Q: The surface this binder covers is a patch of helix, strand and loop on an SRPBCC family protein from Luteococcus.

The target's sequence: MTMQYTCEAEIAVARARVVELMADGNRAAEWMPGLASYRAVEGERGRPGSVSELRFDGVPGSGEMIEKVERRDEEHLDVVYLLGPVRNVVHNRFVELPDGRTQWTAEHIFHLPPGMVEGIGEQGQAGFRTNTQRSMETFKAWCEANA

The starting minibinder, 94 residues long: MSKFDRFSDEELDKLFDALDKAKEEIKDPEKVFLMPAAIYKAIEEGKTLEELLKIIEEFVKEDPEKYKDYGDKGSGLNKEAIDFYYLKYKRRNR

Co-folded model of the target and the binder:
Amino acid sequence: MTMQYTCEAEIAVARARVVELMADGNRAAEWMPGLASYRAVEGERGRPGSVSELRFDGVPGSGEMIEKVERRDEEHLDVVYLLGPVRNVVHNRFVELPDGRTQWTAEHIFHLPPGMVEGIGEQGQAGFRTNTQRSMETFKAWCEANA
Amino acid sequence: MSKFDRFSDEELDKLFDALDKAKEEIKDPEKVFLMPAAIYKAIEEGKTLEELLKIIEEFVKEDPEKYKDYGDKGSGLNKEAIDFYYLKYKRRNR
């Protein structure tokens, strides 16, 4: 069963710089609040083919999330996140706008146990989408401040 | 061991019923998303069922600003919300 949505953000930073800042794992904790550790389990952290562990501290339920990077180049970041019974596939696209800004599109697909989609419901899905959009705006603001 | 193990089946049924009813009343999707994280935190703090029901009532009636920092800010995943909905799913299918 799947739940999916697409979010967008426009970043007032050139595409190459956006991609560079997002790929800098040493700075990940600066824009992902609560990130306590981000370490490679297989390959090099953030590189295509790599598997990494993210741990979040802070408010309850912090724990291990697995990141698998499937593709990363100047225009794409395809990642799979594993958290408990959930597999979240994210297709990121970065398009350079005529004025040197960047359009960031993130398509999220959640693979969930049967019936869990029904339990989340339409309001729950809207909540996940809203939280994703907020996370993207956090990176946008940080990126613009650090460009 | 689940952080829910200290509650009886009746208590968990009451909790999930209250959450379902609250979702029908809440217009703000952010509140619906953050509510499971607040419940998880309260359970870790040893709150009673009565206290958990009060938190749910607060989400229906109040501005979610005091809970805005709950949950995973990264990929848009929220481990607390996912674990919560997964527990609800498992109980429905027990």
């Amino acid at each position: 069963m799947t739940m999916q949505y697409t979010c967008e953000a426009e970043i007032a930073v050139a595409r190459a710089r956006v991609v560079e800042l997002m790929a800098d794992g040493n700075r990940a904790a600066e824009w992902m609040p609560g990130l306590a550790s981000y370490r490679a389990v297989e390959g090099e952290r953030g590189r295509p083919g790599s598997v990494s562990e993210l741990r979040f501290d802070g408010v309850p339920g912090s724990g291990e999330m697995i990141e698998k990077v499937e593709r990363r180049d100047e225009e794409h970041l395809d990642v799979v996140y594993l958290l408990g019974p959930v597999r979240n596939v994210v297709h990121n696209r970065f398009v350079e706008l005529p004025d040197g800004r960047t359009q960031w599109t993130a398509e999220h697909i959640f693979h969930l146990p049967p019936g869990m989609v029904e339990g989340i419901g339409e309001q729950g899905q809207a909540g996940f989408r809203t939280n994703t959009q907020r996370s993207m705006e956090t990176f946008k603001a940080w990126c613009e401040a650090n460009a | 061991m689940s952080k829910f193990d200290r509650f009886s089946d009746e208590e968990l049924d009451k909790l999930f019923d209250a959450l379902d009813k609250a979702k029908e009343e809440i217009k703000d999707p952010e509140k619906v998303f953050l509510m499971p994280a607040a419940i998880y935190k309260a359970i870790e703090e040893g709150k009673t069922l009565e206290e958990l029901l009060k938190i749910i009532e607060e989400f229906v009636k109040e501005d979610p600003e005091k809970y805005k920092d709950y949950g995973d800010k990264g990929s848009g995943l929220n481990k607390e919300a996912i674990d919560f909905y997964y527990l609800k799913y498992k109980r429905r299918n027990r």

How do they meet?

A: Binder helix 2 lies against the target helix carrying Gln123, Phe128 and Arg134. Binder helix 5 reaches target Leu83, Val86 and the stretch around Met116. Every structure and binding outcome here is computed rather than measured. Replacements are all in the binder, and each candidate is built on the current lead and compared with it.

Q: Take p.Lys3Arg/p.Glu30Arg. Binder Lys3, in a loop, grazes target Gly61, and Glu30 in helix 2 forms a salt bridge with target Arg134. Is the association predicted to become less stable?

A: Yes, less stable, and no reliable bound arrangement emerges. Putting a positive charge opposite Arg134 plausibly turns attraction into repulsion, though the two replacements cannot be separated.

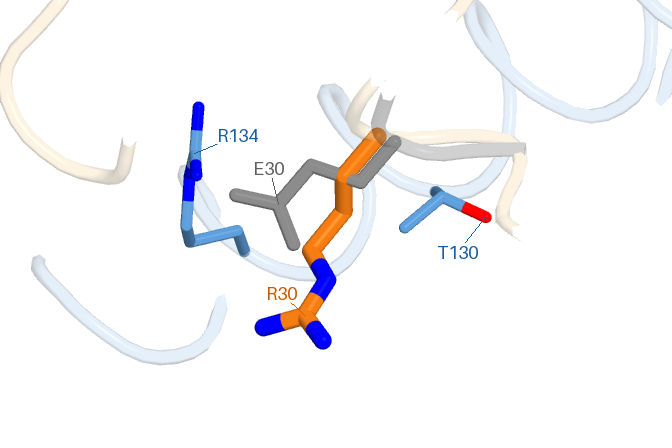
p.Glu30Arg overlaid on the earlier pose near Thr130 and Arg134, with the old side chain gray, the new one orange and target residues blue. Dashes in these pictures mark polar contacts in a single prediction; the text counts only contacts that most of the models share.

Q: In p.Lys23Ile/p.Leu77Ile, Lys23 in helix 1 hydrogen-bonds to the backbone of target Gly119 and Ile120, while loop residue Leu77 brushes target Asn131. Does this compromise predicted binding?

A: Yes, it does, leaving the binder's placement uncertain. Isoleucine's side chain cannot donate lysine's hydrogen bonds, which may explain it.

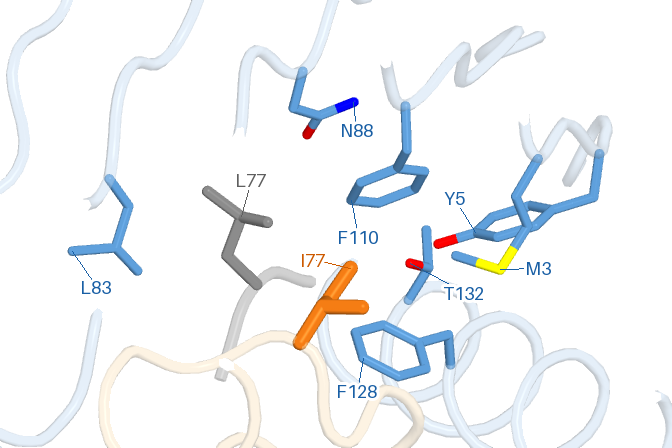
p.Leu77Ile overlaid on the earlier pose, near target Tyr5, Phe110 and Phe128.

Q: With p.Glu30Asp/p.Ile82Phe, the salt-bridging glutamate changes along with Ile82, which rests on target Val86 and Phe128 from helix 5. Is this variant expected to hold on more tightly?

A: Seemingly not; its grip loosens and its position is unresolved. Aspartate keeps the charge but may fall short of Arg134, and phenylalanine may be too bulky.

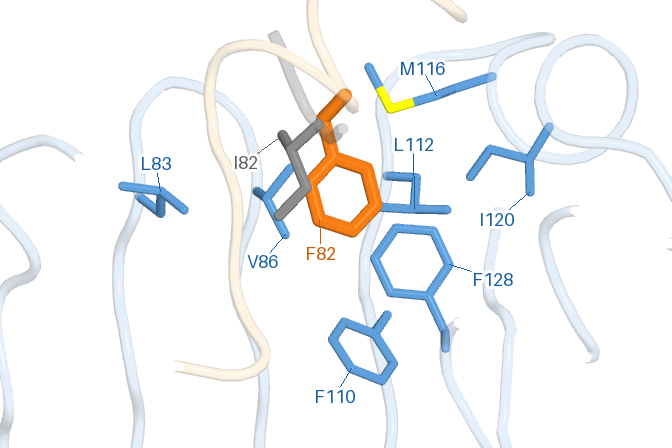
p.Ile82Phe with target Leu83, Val86 and Phe128.

Q: For p.Phe33Leu/p.Arg92Ile, Phe33 in helix 2 lies on target Gly127, Phe128 and Asn131, and Arg92 in helix 5 skims target Glu118 and Gly119. Is this a predicted improvement or a regression?

A: A regression, with no trustworthy pose. Glycine leaves a flat spot on the target helix, which a ring may cover better than leucine does.

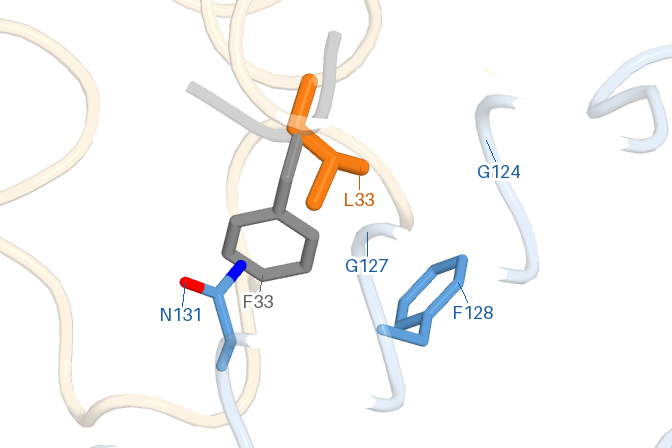
p.Phe33Leu with target Gly127, Phe128 and Asn131.

Q: p.Phe33Tyr/p.Leu77Arg alters that same ring and the leucine beside target Asn131. Would the modelled binder bind better or worse?

A: Worse, apparently, and again it finds no convincing seat. Tyrosine's hydroxyl or arginine's charge could be hard to accommodate, but there are no dependable contacts to tell which.

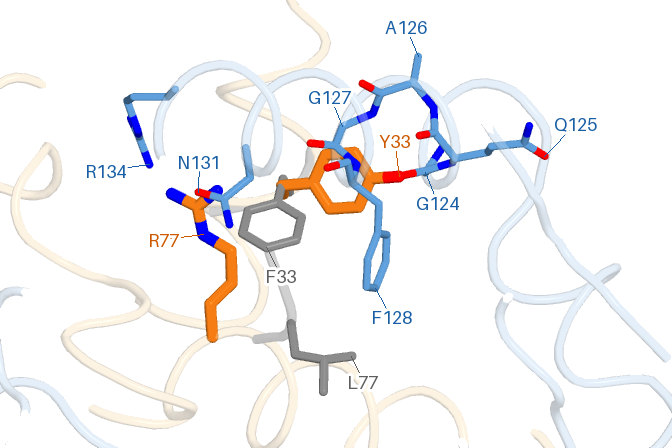
p.Leu77Arg/p.Phe33Tyr overlaid on the earlier pose, near target Gly127, Phe128, Asn131 and Arg134.

Q: Suppose someone swapped in p.Tyr85Ile/p.Arg92Phe. Tyr85 in helix 5 spans target Met116, Gly119, Ile120 and Phe128, while Arg92 is peripheral. Would that be a predicted upgrade?

A: No, a downgrade, with the docking left in doubt. Isoleucine probably cannot cover the broad, mostly nonpolar patch under the tyrosine.

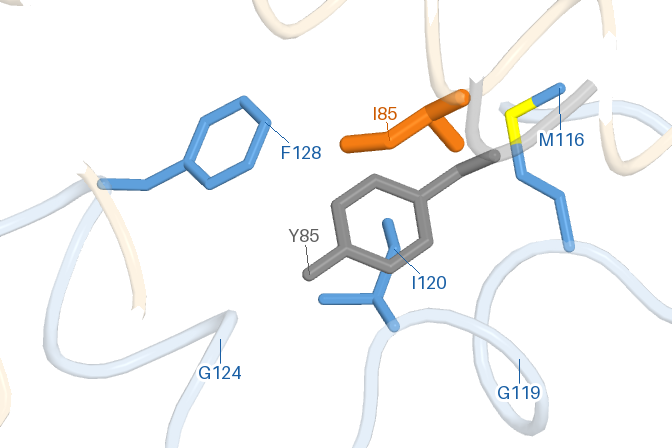
p.Tyr85Ile with target Met116, Gly119, Ile120 and Phe128.

Q: In p.Glu80Phe/p.Asp83Asn, both in helix 5, Glu80 just reaches target Val59 and Ser62, and Asp83 has no regular partner. Does the computed association become less stable?

A: No, it becomes more stable, and this is now the current lead. Phe80 settles on target Gly58, Val59 and Pro60, while Asn83 still lacks a partner. Binder Lys79 also gains contact with Val59 and a hydrogen bond to the target's Gly63 backbone. A ring likely suits this nonpolar loop better than a carboxylate, although shedding Asp83's charge may contribute.

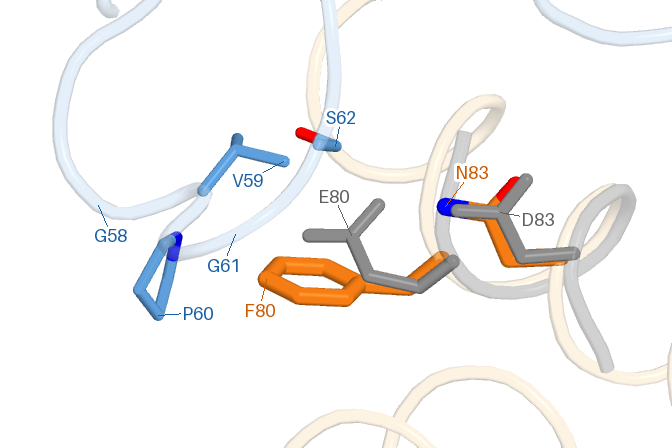
p.Glu80Phe/p.Asp83Asn with target Gly58, Val59 and Pro60.

Q: With p.Gly76Asp/p.Lys88Glu, loop residue Gly76 lightly touches target Phe56 and Val59, and Lys88 in helix 5 grazes target Gly119. Is binding predicted to be compromised?

A: Yes, it is. Asp76 makes no lasting contact, Glu88 still only grazes Gly119, and binder Ser75 leaves Phe56, though contacts form elsewhere. The loop may need glycine's flexibility, or the added negative charge may be unwelcome.

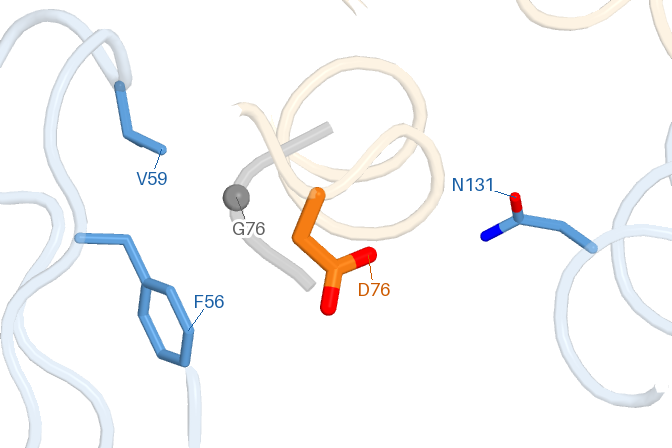
p.Gly76Asp with target Phe56, Val59 and Asn131.

Q: p.Phe33Val/p.Lys41Arg changes the ring on target Gly127, Phe128 and Asn131, plus a helix 2 lysine at the edge of target Gly58. Is a tighter hold predicted?

A: Seemingly not; the grip loosens. Val33 keeps Gly127 and Phe128 but misses Asn131, and Arg41 remains marginal. With leucine and tyrosine also in weaker candidates, the site seems to prefer a plain aromatic ring.

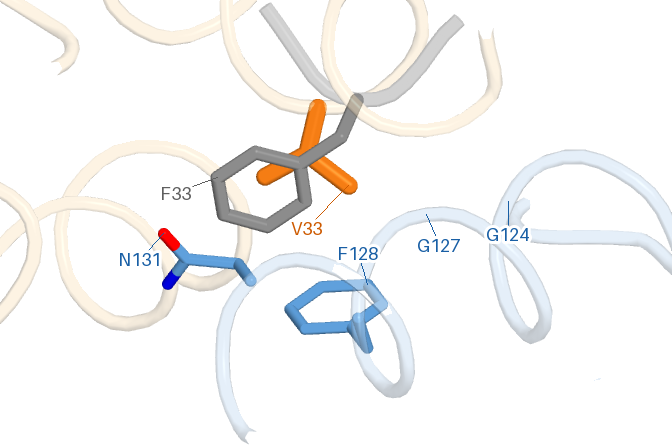
p.Phe33Val with target Gly127, Phe128 and Asn131.

Q: In p.Ser75Gly/p.Ile82Thr, loop residue Ser75 sits against target Phe56 and Met65, and Ile82 against target Leu83, Val86 and Phe128. For predicted binding, improvement or regression?

A: An improvement, and it becomes the current lead. Thr82 keeps Leu83 and Val86 but releases Phe128. Gly75 now lies lightly by target Thr132 and Ser135, while binder Leu77 gains target Met65 and Tyr81. Glycine may let the loop rearrange, with the smaller threonine making room, but neither can be credited alone.

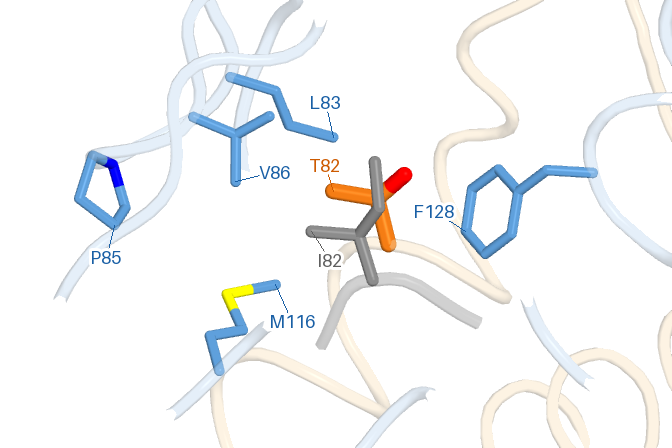
p.Ile82Thr with target Leu83, Val86 and Phe128.

Q: For p.Leu34Phe/p.Tyr89Phe, Leu34 in helix 2 has no consistent contact, and Tyr89 in helix 5 lies on target Pro113, Gly115 and Met116. Is binding expected to get better or worse?

A: Much worse, apparently. Phe34 reaches target Arg134, and Phe89 keeps the tyrosine's partners and adds Pro114. Elsewhere, binder Leu77 loses target Phe110, and binder Lys79 its hydrogen bond to target Ser62. These contacts do not readily explain so large a drop.

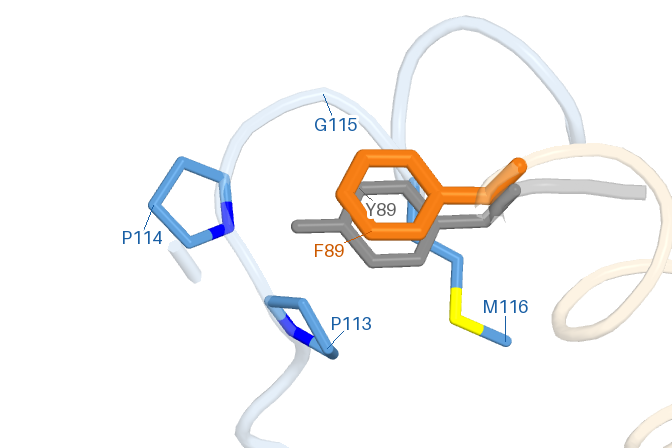
p.Tyr89Phe with target Pro113, Pro114, Gly115 and Met116.

Q: Suppose p.Gly76Ile/p.Thr82Phe went in. Gly76 now skirts target Tyr5, Phe110 and their neighbours, and Thr82 touches target Leu83 and Val86. Would the prediction be an upgrade?

A: No, a large downgrade. Ile76 finds no stable partner. Phe82 contacts target Val86, Phe110 and Phe128, but binder Leu77 loses target Tyr81, and Lys79 its bond to target Ser62. Bulk at either site may displace the loop, which fits the earlier setbacks at both positions.

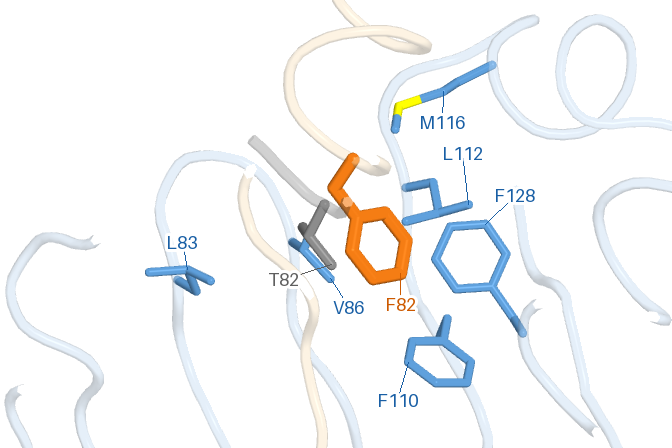
p.Thr82Phe with target Val86, Phe110 and Phe128.

Q: In p.Ala37Arg/p.Lys79Asn, Ala37 in helix 2 has no steady partner, while Lys79 in helix 5 hydrogen-bonds to target Ser62 and leans on target Leu83. Does the modelled association become less stable?

A: No, more stable, making this the current lead. Arg37 hydrogen-bonds to target Asn131. Asn79 nestles against target Phe56 and Met65 and bonds to the Gly63 backbone. The binder shifts, with its Phe33 trading target Phe128 for Thr130 and Arg134. A long side chain bridging one gap and a short one fitting another plausibly allow a closer fit.

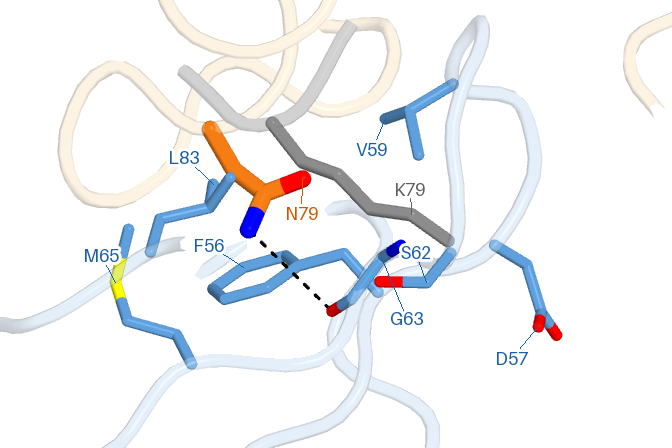
p.Lys79Asn with target Phe56, Ser62, Gly63 and Met65.

Q: With p.Lys23Gln/p.Asn78Gln, Lys23 bonds to the backbone of target Gly119 and Ile120 and touches Gln123. Loop residue Asn78 hydrogen-bonds to target Tyr5, Asn131 and Thr132, beside Phe110 and Phe128. Does this compromise computed binding?

A: Yes, it does. Gln23 retains only the Ile120 bond, and Gln78 only the Thr132 bond and contact with Phe128. Binder Arg37 also lets go of Asn131. Glutamine can donate hydrogen bonds, but its reach seems to suit these sites less well.

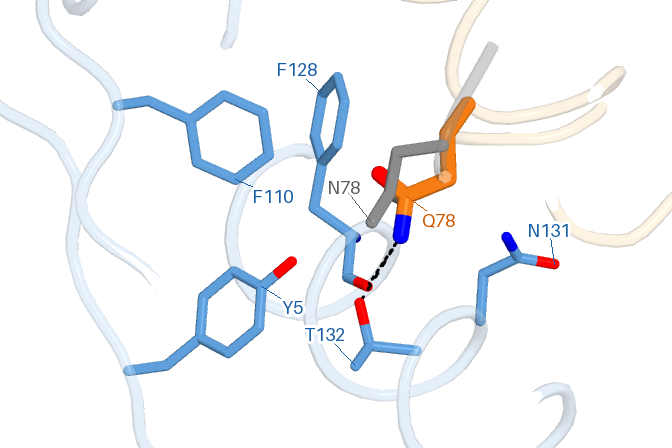
p.Asn78Gln with target Tyr5, Phe128, Asn131 and Thr132.

Q: In p.Arg6Lys/p.Val32Ala, loop residue Arg6 has no regular target contact, and Val32 in helix 2 rests on target Gln123. Is this variant predicted to grip more tightly?

A: Seemingly not; its grip stays similar, and the current lead stands. Lys6 is equally uninvolved and Ala32 still meets Gln123, although binder Pro29 loses target Ala126. A small side chain appears sufficient at position 32.

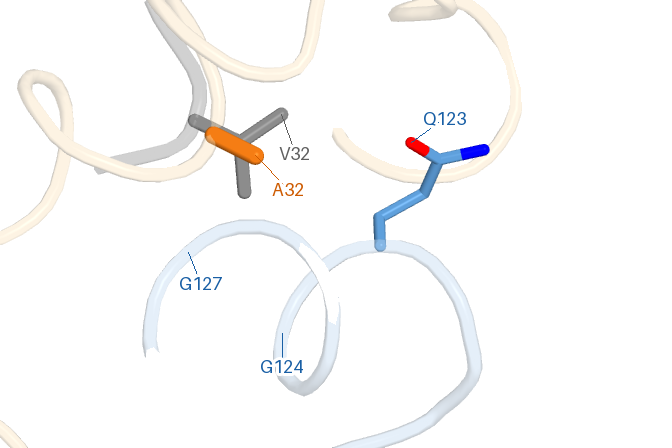
p.Val32Ala with target Gln123, Gly124 and Gly127.

Q: p.Ile43Val/p.Asn78Gln pairs Ile43 of helix 2, which has no lasting target contact, with the asparagine bonded to target Tyr5, Asn131 and Thr132. Do the predictions show an improvement or a regression?

A: A large regression. Val43 stays uninvolved, and Gln78 keeps those hydrogen bonds but loses target Phe110. The binder shifts, pulling its Phe33 off target Thr130 and Arg134, as also happens in the other Gln78 candidate. The longer amide may disturb the seating even when its bonds survive, though Val43 could affect the binder's own fold.

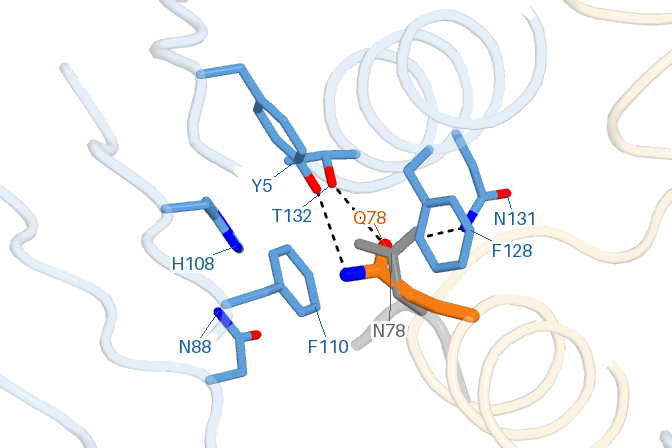
p.Asn78Gln with target Tyr5, Phe110, Asn131 and Thr132.

Q: For p.Val32His/p.Tyr40Phe, Val32 touches target Gln123, while Tyr40 in helix 2 lies on target Val59 and Pro60 and hydrogen-bonds to Val59's backbone. Would predicted binding be better or worse?

A: Far worse, apparently. Phe40, lacking the hydroxyl, loses that bond and keeps only Pro60. His32 meets Gln123 and target Gly124, and binder Phe33 loses target Thr130 and Arg134. The missing bond and crowding by histidine are both plausible causes.

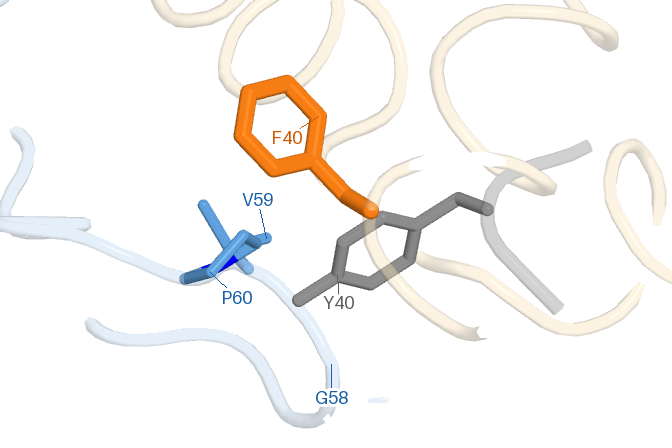
p.Tyr40Phe with target Gly58, Val59 and Pro60.

Q: Suppose someone tried p.Gly76Val/p.Asn79Thr. Gly76 brushes target Pro33, Phe56 and Ser135, and Asn79 sits on target Phe56 and Met65, bonded to Gly63's backbone. Would that be an expected upgrade?

A: No, a downgrade. Val76 contacts Ser135. Thr79 keeps Phe56 and Met65 and adds target Val59, but lacks the Gly63 bond, while binder Leu77 loses target Met32. Threonine may be too short for that bond, and valine may stiffen the loop.

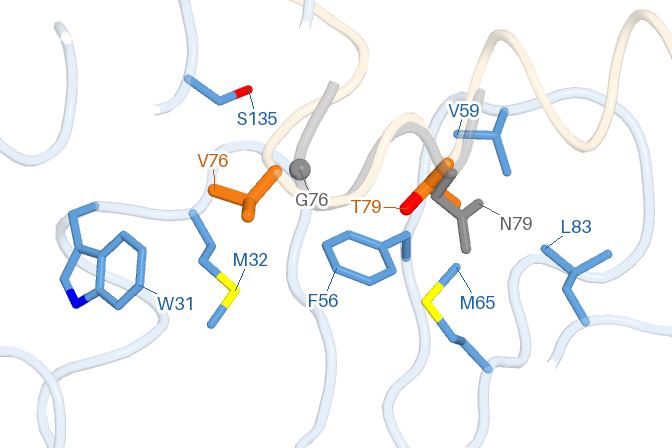
p.Asn79Thr/p.Gly76Val with target Phe56, Val59, Met65 and Ser135.

Q: Which design comes out best overall?

A: The one carrying p.Ala37Arg/p.Ser75Gly/p.Lys79Asn/p.Glu80Phe/p.Ile82Thr/p.Asp83Asn. It is predicted to bind far better than the start, with a confidently modelled interface.

Its sequence: MSKFDRFSDEELDKLFDALDKAKEEIKDPEKVFLMPRAIYKAIEEGKTLEELLKIIEEFVKEDPEKYKDYGDKGGGLNNFATNFYYLKYKRRNR

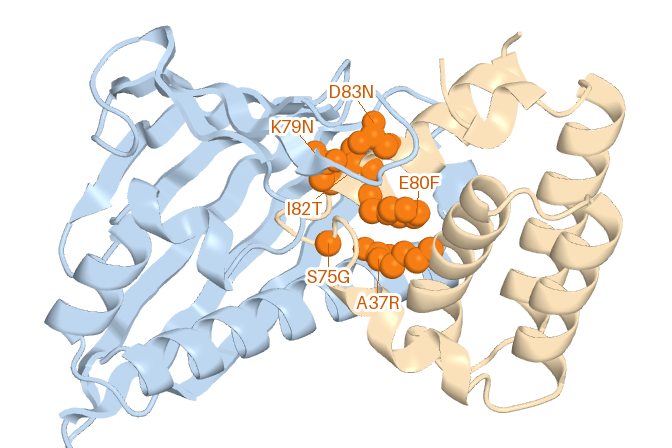
The whole final complex, with the target pale blue, the binder pale orange and side chains that differ from the start as orange spheres.

Q: What does this target want from a binder?

A: Because the replacements come in pairs, individual preferences are inferences. The predictions favor aromatic rings on its exposed patches: binder Phe33 over target Gly127, Tyr40 and Phe80 on target Val59 and Pro60, Tyr85 by target Ile120 and Phe128, and Tyr89 along target Pro113 to Met116.

They also favor polar groups with suitable reach: binder Lys23 to the backbone of target Gly119 and Ile120, Glu30 to target Arg134, Arg37 to target Asn131, Asn78 to target Tyr5, Asn131 and Thr132, and Asn79 to the target's Gly63 backbone. Glycines at binder positions 75 and 76 seem to help Leu77 settle against target Met32, Phe56, Met65 and Tyr81.

The predictions argue against bulk at binder positions 32 and 82, any of the tested side chains at 76, lengthening Asn78, shortening or reversing the charge of Glu30, and removing the hydroxyls of Tyr40 or Tyr89.